# Substitutions in a minibinder against a tail fiber assembly protein

The starting design is a 65-residue, three-helix minibinder that lays its first two helices against strands and loops of its target, a tail fiber assembly protein.

Starting design: SEEEEKYELYSREFLKAGRRWMRINPDYIDKFEELVREIAKRKGLPESMAREIYEEVMRKLEEER

Target: MQVRNPKYNAVGSVDCEIEHEVFGWIPFTASPDDVEESGRLIYAAIMAGEHGEIAAYEPPPAPVYTREEIEALRARAYADPITGSDRMFAEASRMQLMGEEGWEAVRDAAIVRYNEIREQYPLPAV

Target residues are always labelled as such below; all others are the binder's. L9, Y10, E13, F14, I39 and K43 gather around the loop carrying target V22 and F23. Along the adjoining strand, R42 hydrogen-bonds to the backbone of target W25, W21 rests on target P27, and Y28 hydrogen-bonds to target T29. Farther on, R20 forms salt bridges with target D34 and E36, and R23 with target E36.

All structures and outcomes here are computer predictions, judged by a model's score for the interface, with nothing measured.

## Round 1: L9->P + Y10->Q + R23->L + K43->R

This variant is inferior to the start by the score, and cannot be placed reliably. Proline may disrupt helix 1, glutamine lacks the ring that covered target V22 and F23, and leucine cannot form a salt bridge with target E36.

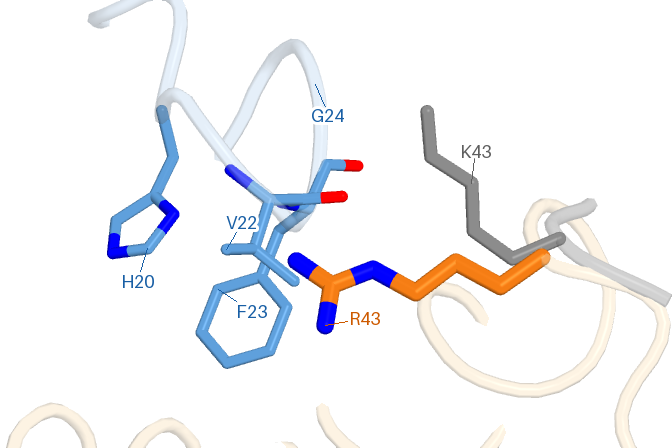
K43->R overlaid on the earlier pose near target V22 and F23, with the old side chain gray, the new one orange and target residues blue. Only one of the repeated predictions is pictured each time, with dashes for its possible hydrogen bonds; a bond that most other predictions lack is treated as absent in the text.

## Round 2: E13->M + R20->E + Y28->S + K43->T

By the score, the result is inferior to the start. No dependable pose emerges, but charge reversal is a plausible cause: E20 would face the acidic target D34 and E36, formerly arginine's partners.

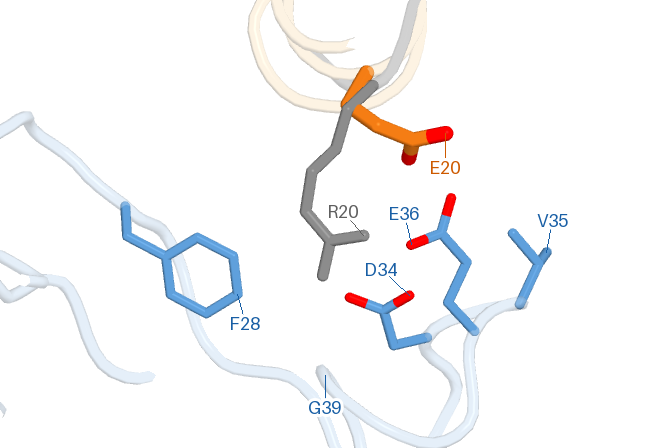
R20->E overlaid on the earlier pose near target F28, D34 and E36.

## Round 3: L9->D + Y10->H + E13->V + F14->Y

The score rates this set inferior to the start, and its placement is uncertain. All four original residues touched target V22 or F23, and three become more polar, which probably suits that greasy patch poorly.

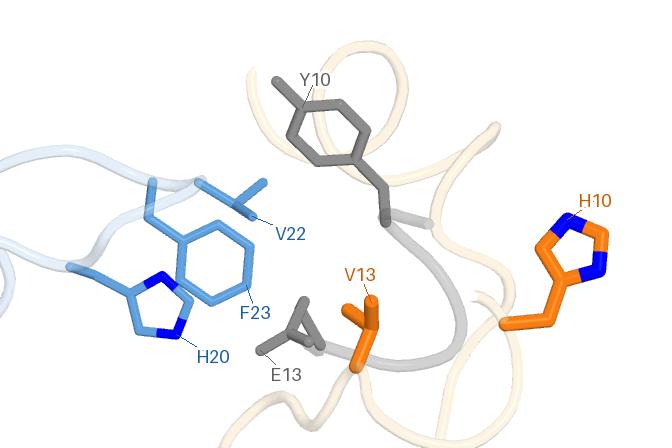
Y10->H + E13->V overlaid on the earlier pose near target H20, V22 and F23.

## Round 4: F14->L + I24->H + I29->V + D30->E

This one is about level by the score, so the start remains the current lead. Only F14 had a substantial contact, with target F23. Without a trustworthy pose, neutral substitutions cannot be told from ones that cancel out.

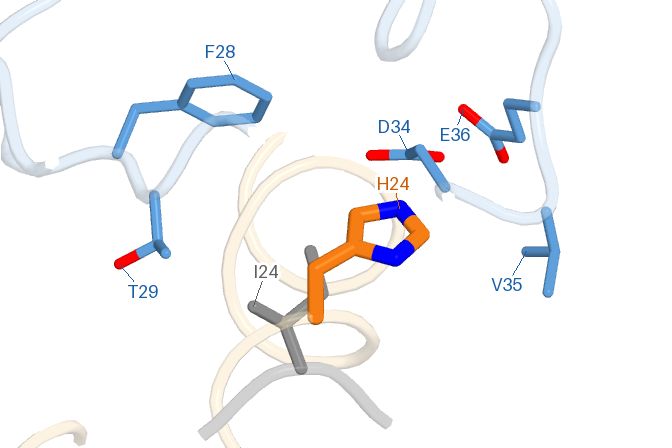
I24->H near target T29 and D34.

## Round 5: A17->I + I24->H + N25->K + R65->Q

The variant is superior by the score, and all four substitutions enter the current lead. Where alanine only grazed target F23, I17 reaches both target F23 and I26, apparently filling a hydrophobic gap. H24 settles against target D34, which isoleucine only brushed, and K25 adds a hydrogen bond to target T29. R42 gains one to the backbone of target F23, while Q65 stays off the interface. No single substitution can take the credit.

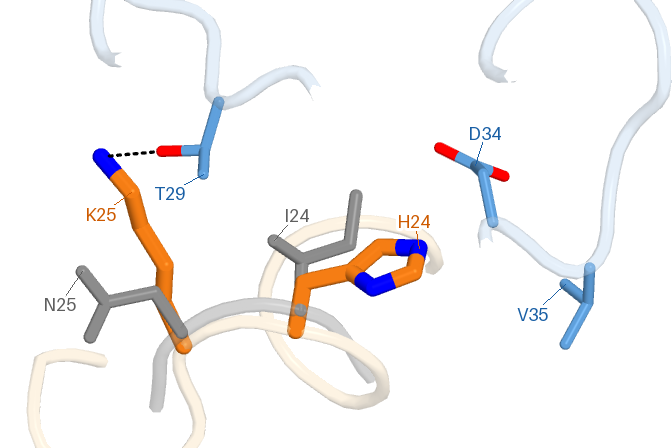
I24->H + N25->K near target T29, D34 and V35.

## Round 6: Y10->F + K25->S + I39->K

Against the new current lead, this is inferior by the score. F10 and S25 keep their predecessors' partners. K39 hydrogen-bonds to the backbone of target F23 and W25, but R42 loses those same bonds. Lysine seems merely to displace arginine while putting charge beside an aromatic ring.

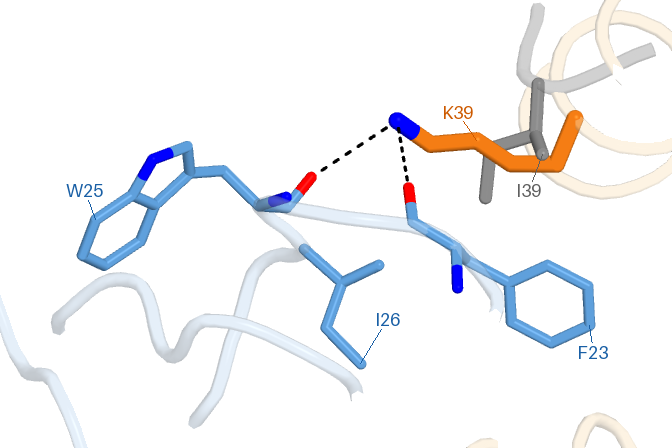
I39->K beside target F23, W25 and I26.

## Round 7: E8->K + F14->L + M22->F + I39->V

The combination proves inferior by the score. Positions 8 and 22 make no lasting target contact, and the smaller L14 and V39 still meet target F23. The cost may lie in thinner packing there, or in K25 losing its bond to target T29 and L35 leaving target P27.

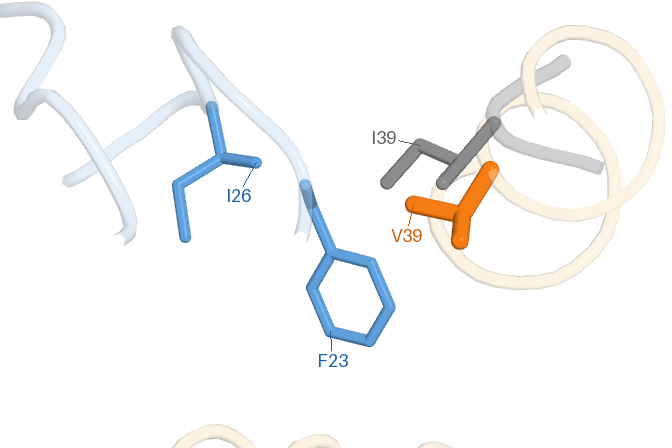
I39->V beside target F23 and I26.

## Round 8: Y10->V + R20->I + I39->L + K43->I

These substitutions give an inferior design by the score. I20 still touches target F28 but forfeits both salt bridges, V10 no longer reaches target V22, and I43 loses lysine's bond to that residue's backbone. New contacts, including L39 with target I26, apparently do not compensate.

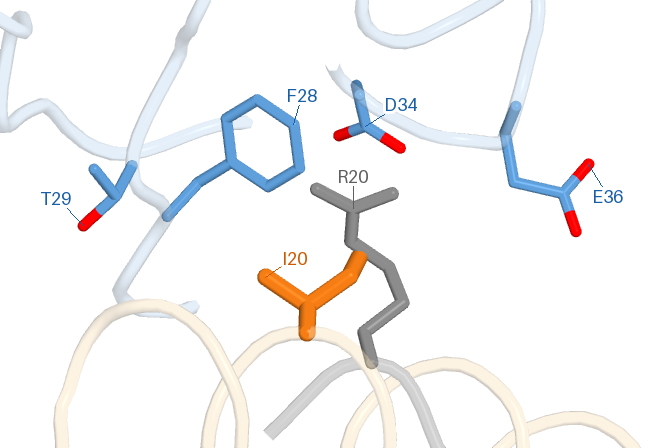
R20->I near target F28, D34 and E36.

## Round 9: E13->M + L35->D + I39->Y + R42->D

The outcome is far inferior by the score, with no reliable pose. D35 would put charge where leucine lay on target P27, and D42 cannot donate arginine's hydrogen bonds to the backbone of target F23 and W25. Tyrosine may also crowd target F23.

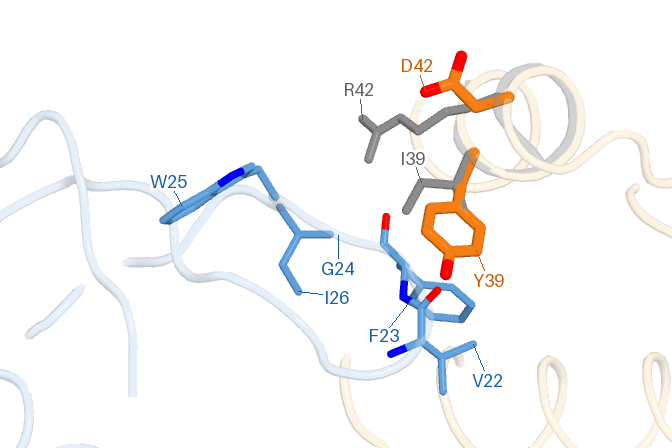
I39->Y + R42->D overlaid on the earlier pose near target F23, W25 and I26.

## Round 10: Y10->M + L35->D + R42->I

This too is far inferior by the score, and its position is unresolved. Like round 9, it makes position 35 acidic and removes R42. That suggests at least one of those changes is costly, without separating them.

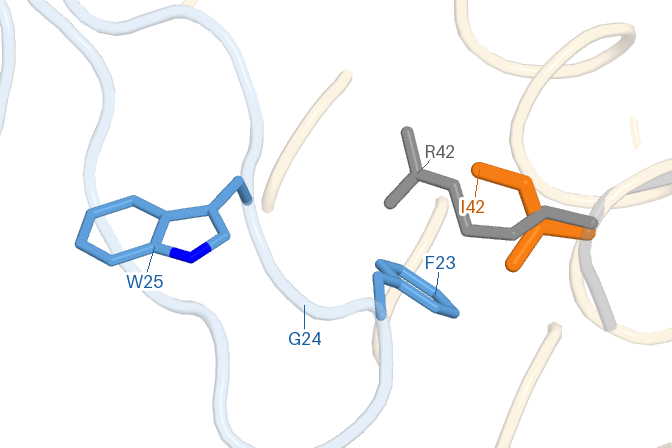
R42->I overlaid on the earlier pose near target F23, G24 and W25.

## Round 11: E3->L + L9->E + L35->F + K43->Q

By the score, this variant is inferior to the current lead. F35 extends leucine's contact with target P27 to target I26. However, Q43 loses the bond to the backbone of target V22, R42 loses its bond to target F23, and E9 sets a charge against target V22. These may outweigh the added packing.

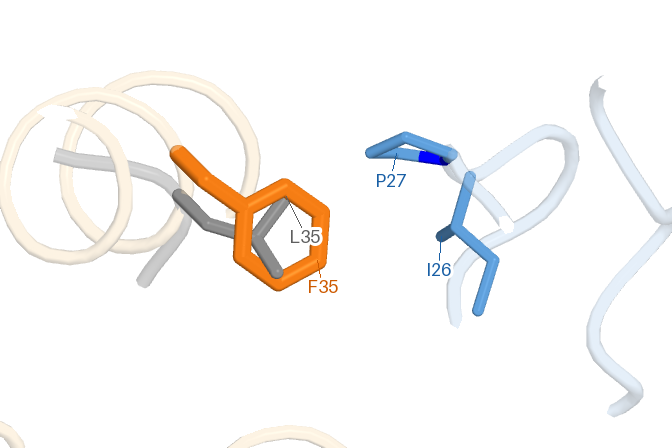
L35->F beside target I26 and P27.

## Round 12: L35->F + I39->A + A40->I + L45->E

The score marks this set far inferior, and no credible pose results. Alanine removes most of the side chain that met target F23. A40 and L45 had no stable target contacts, so their replacements might act through the binder's own fold.

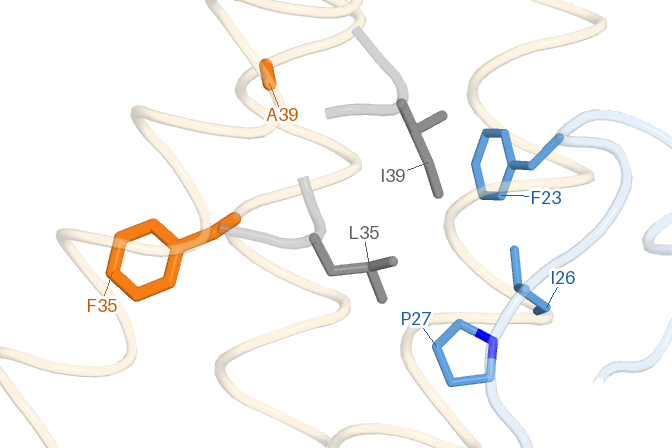
I39->A + L35->F overlaid on the earlier pose near target F23, I26 and P27.

## Round 13: F14->L + I29->P + L35->F

This trio is far superior by the score and becomes part of the current lead. F35 spans target I26 and P27, where leucine reached only the proline, and L14 keeps contact with target F23. W21 now meets target P27, and H24 meets target T29. P29 has no regular target contact but may steady the start of helix 2.

Both F14->L and L35->F appeared in inferior variants, so context seems to matter. The contacts alone do not explain so large a gain.

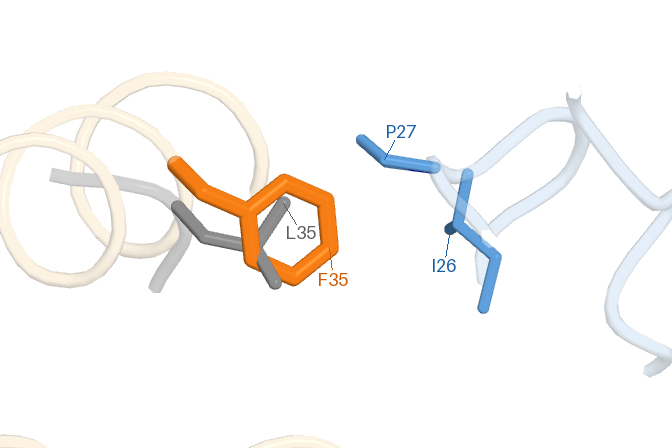
L35->F with target I26 and P27.

## Round 14: L14->F + H24->L + F35->L + Y54->F

Compared with the updated current lead, this is far inferior by the score. Reverting position 35 gives up its contact with target I26, while F14 still meets target F23. L24 loses histidine's contact with target T29 and hydrogen bond to target D34, and R20 loses its bond to the backbone of target T29. Both packing and polar losses probably contribute.

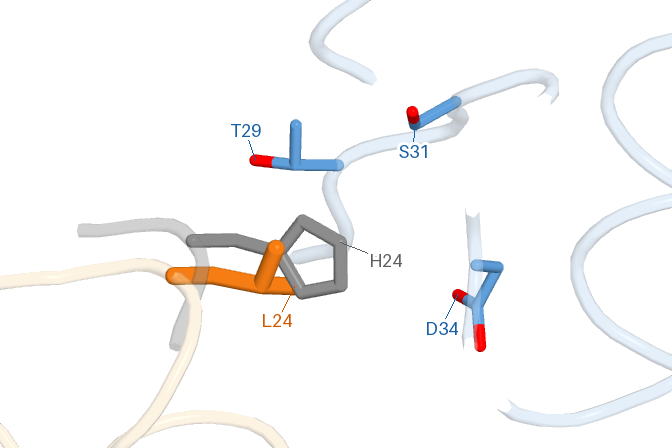
H24->L near target T29, S31 and D34.

## Round 15: R20->M + R23->F + I39->L

The design comes out far inferior by the score. M20 and F23 of the binder still lie against the target's acidic loop, but neither can form the arginines' salt bridges, suggesting that this site needs positive charge. L39 keeps contact with target F23, though I17 loses it.

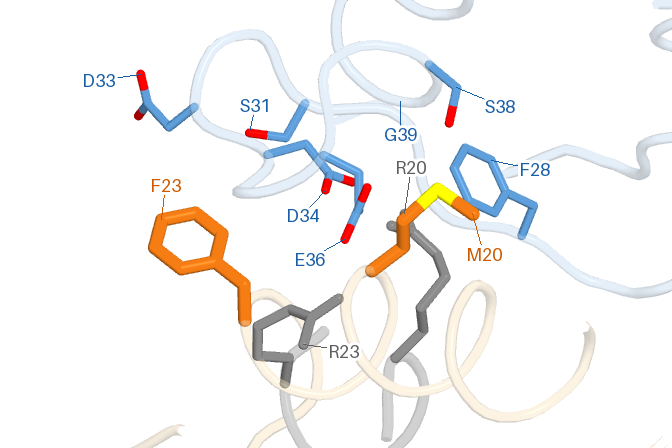
R20->M + R23->F near target F28, D33, D34 and E36.

## Round 16: E13->V + R20->F + F35->I + I39->L

Here the score gives a far inferior result, with no settled pose. V13 cannot keep glutamate's hydrogen bond to target H20, F20 cannot pair with the target's acids, and I35 probably covers less of the strand.

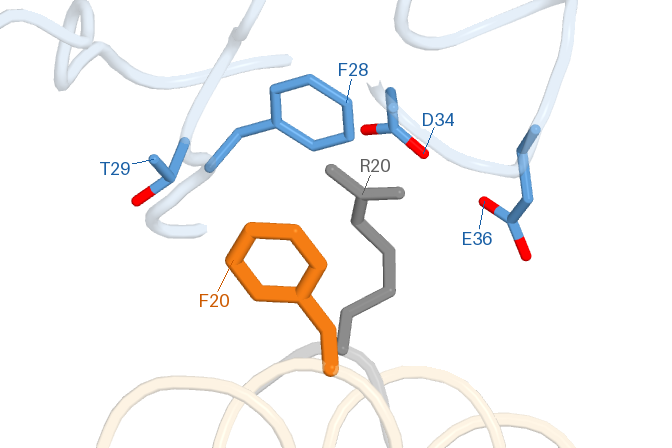
R20->F overlaid on the earlier pose near target F28, D34 and E36.

## Round 17: E13->D + R20->A + I39->Q

Again the variant is far inferior by the score, and its placement is doubtful. Alanine removes arginine's charge and reach, aspartate may fall short of target H20, and glutamine would bring a polar group to target F23.

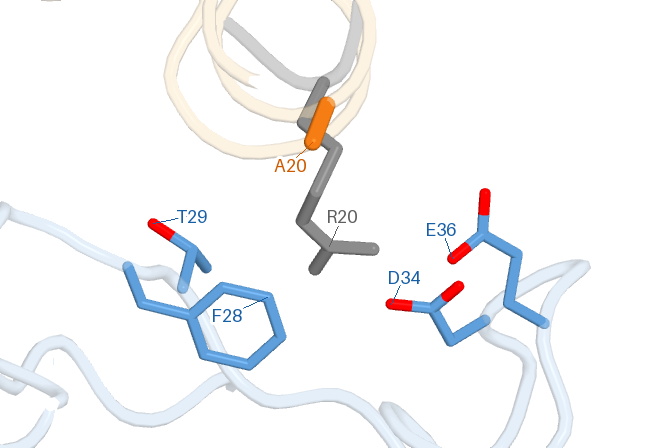
R20->A near target F28, T29, D34 and E36.

## Round 18: E4->R + L14->F + H24->F + K25->N

By the score, this set is far inferior to the current lead. F24 touches target T29 and S31 but cannot hydrogen-bond to target D34, and R23 loses its salt bridge with target E36. N25 drops lysine's glancing contacts, F14 still meets target F23, and R4 is off the interface. The polar losses are plausible causes, though the reversal at position 14 may also count.

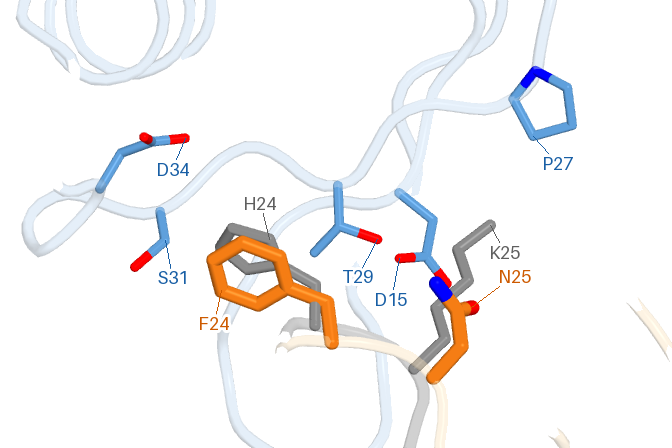
H24->F + K25->N near target T29, S31 and D34.

## The final design and what the target wants

The best design comes from round 13 and is far superior to the start by the score, with a confidently predicted interface. It carries F14->L + A17->I + I24->H + N25->K + I29->P + L35->F + R65->Q.

Final design: SEEEEKYELYSRELLKIGRRWMRHKPDYPDKFEEFVREIAKRKGLPESMAREIYEEVMRKLEEEQ

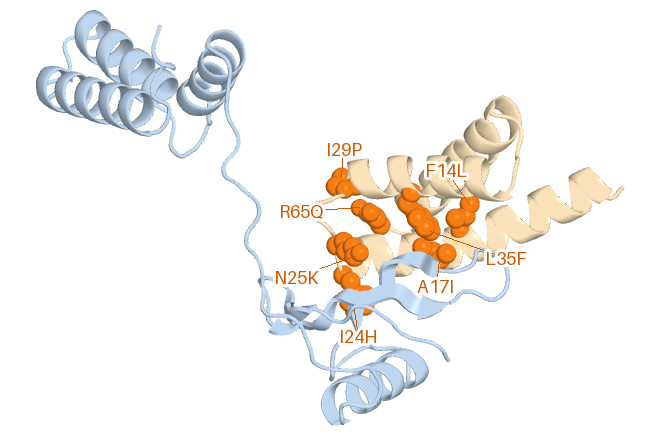
The final complex, with the target pale blue, the binder pale orange and side chains that differ from the start as orange spheres.

The predictions favor hydrophobic cover for target V22 and F23, supplied by L9, Y10, L14, I17 and I39, continuing over target I26 and P27 through I17 and the aromatic W21 and F35. Around this patch they favor hydrogen bonds: E13 to target H20, and the long donors R42 and K43 to the target's backbone. At target D34 and E36, they favor arginines at binder positions 20 and 23, with a hydrogen-bonding histidine at 24.

Variants are predicted to fare worse when they remove those arginines, make position 24 hydrophobic, put acids at 35 or 42, or replace I39 or K43. Every substitution came with others, so these preferences are inferred from combinations.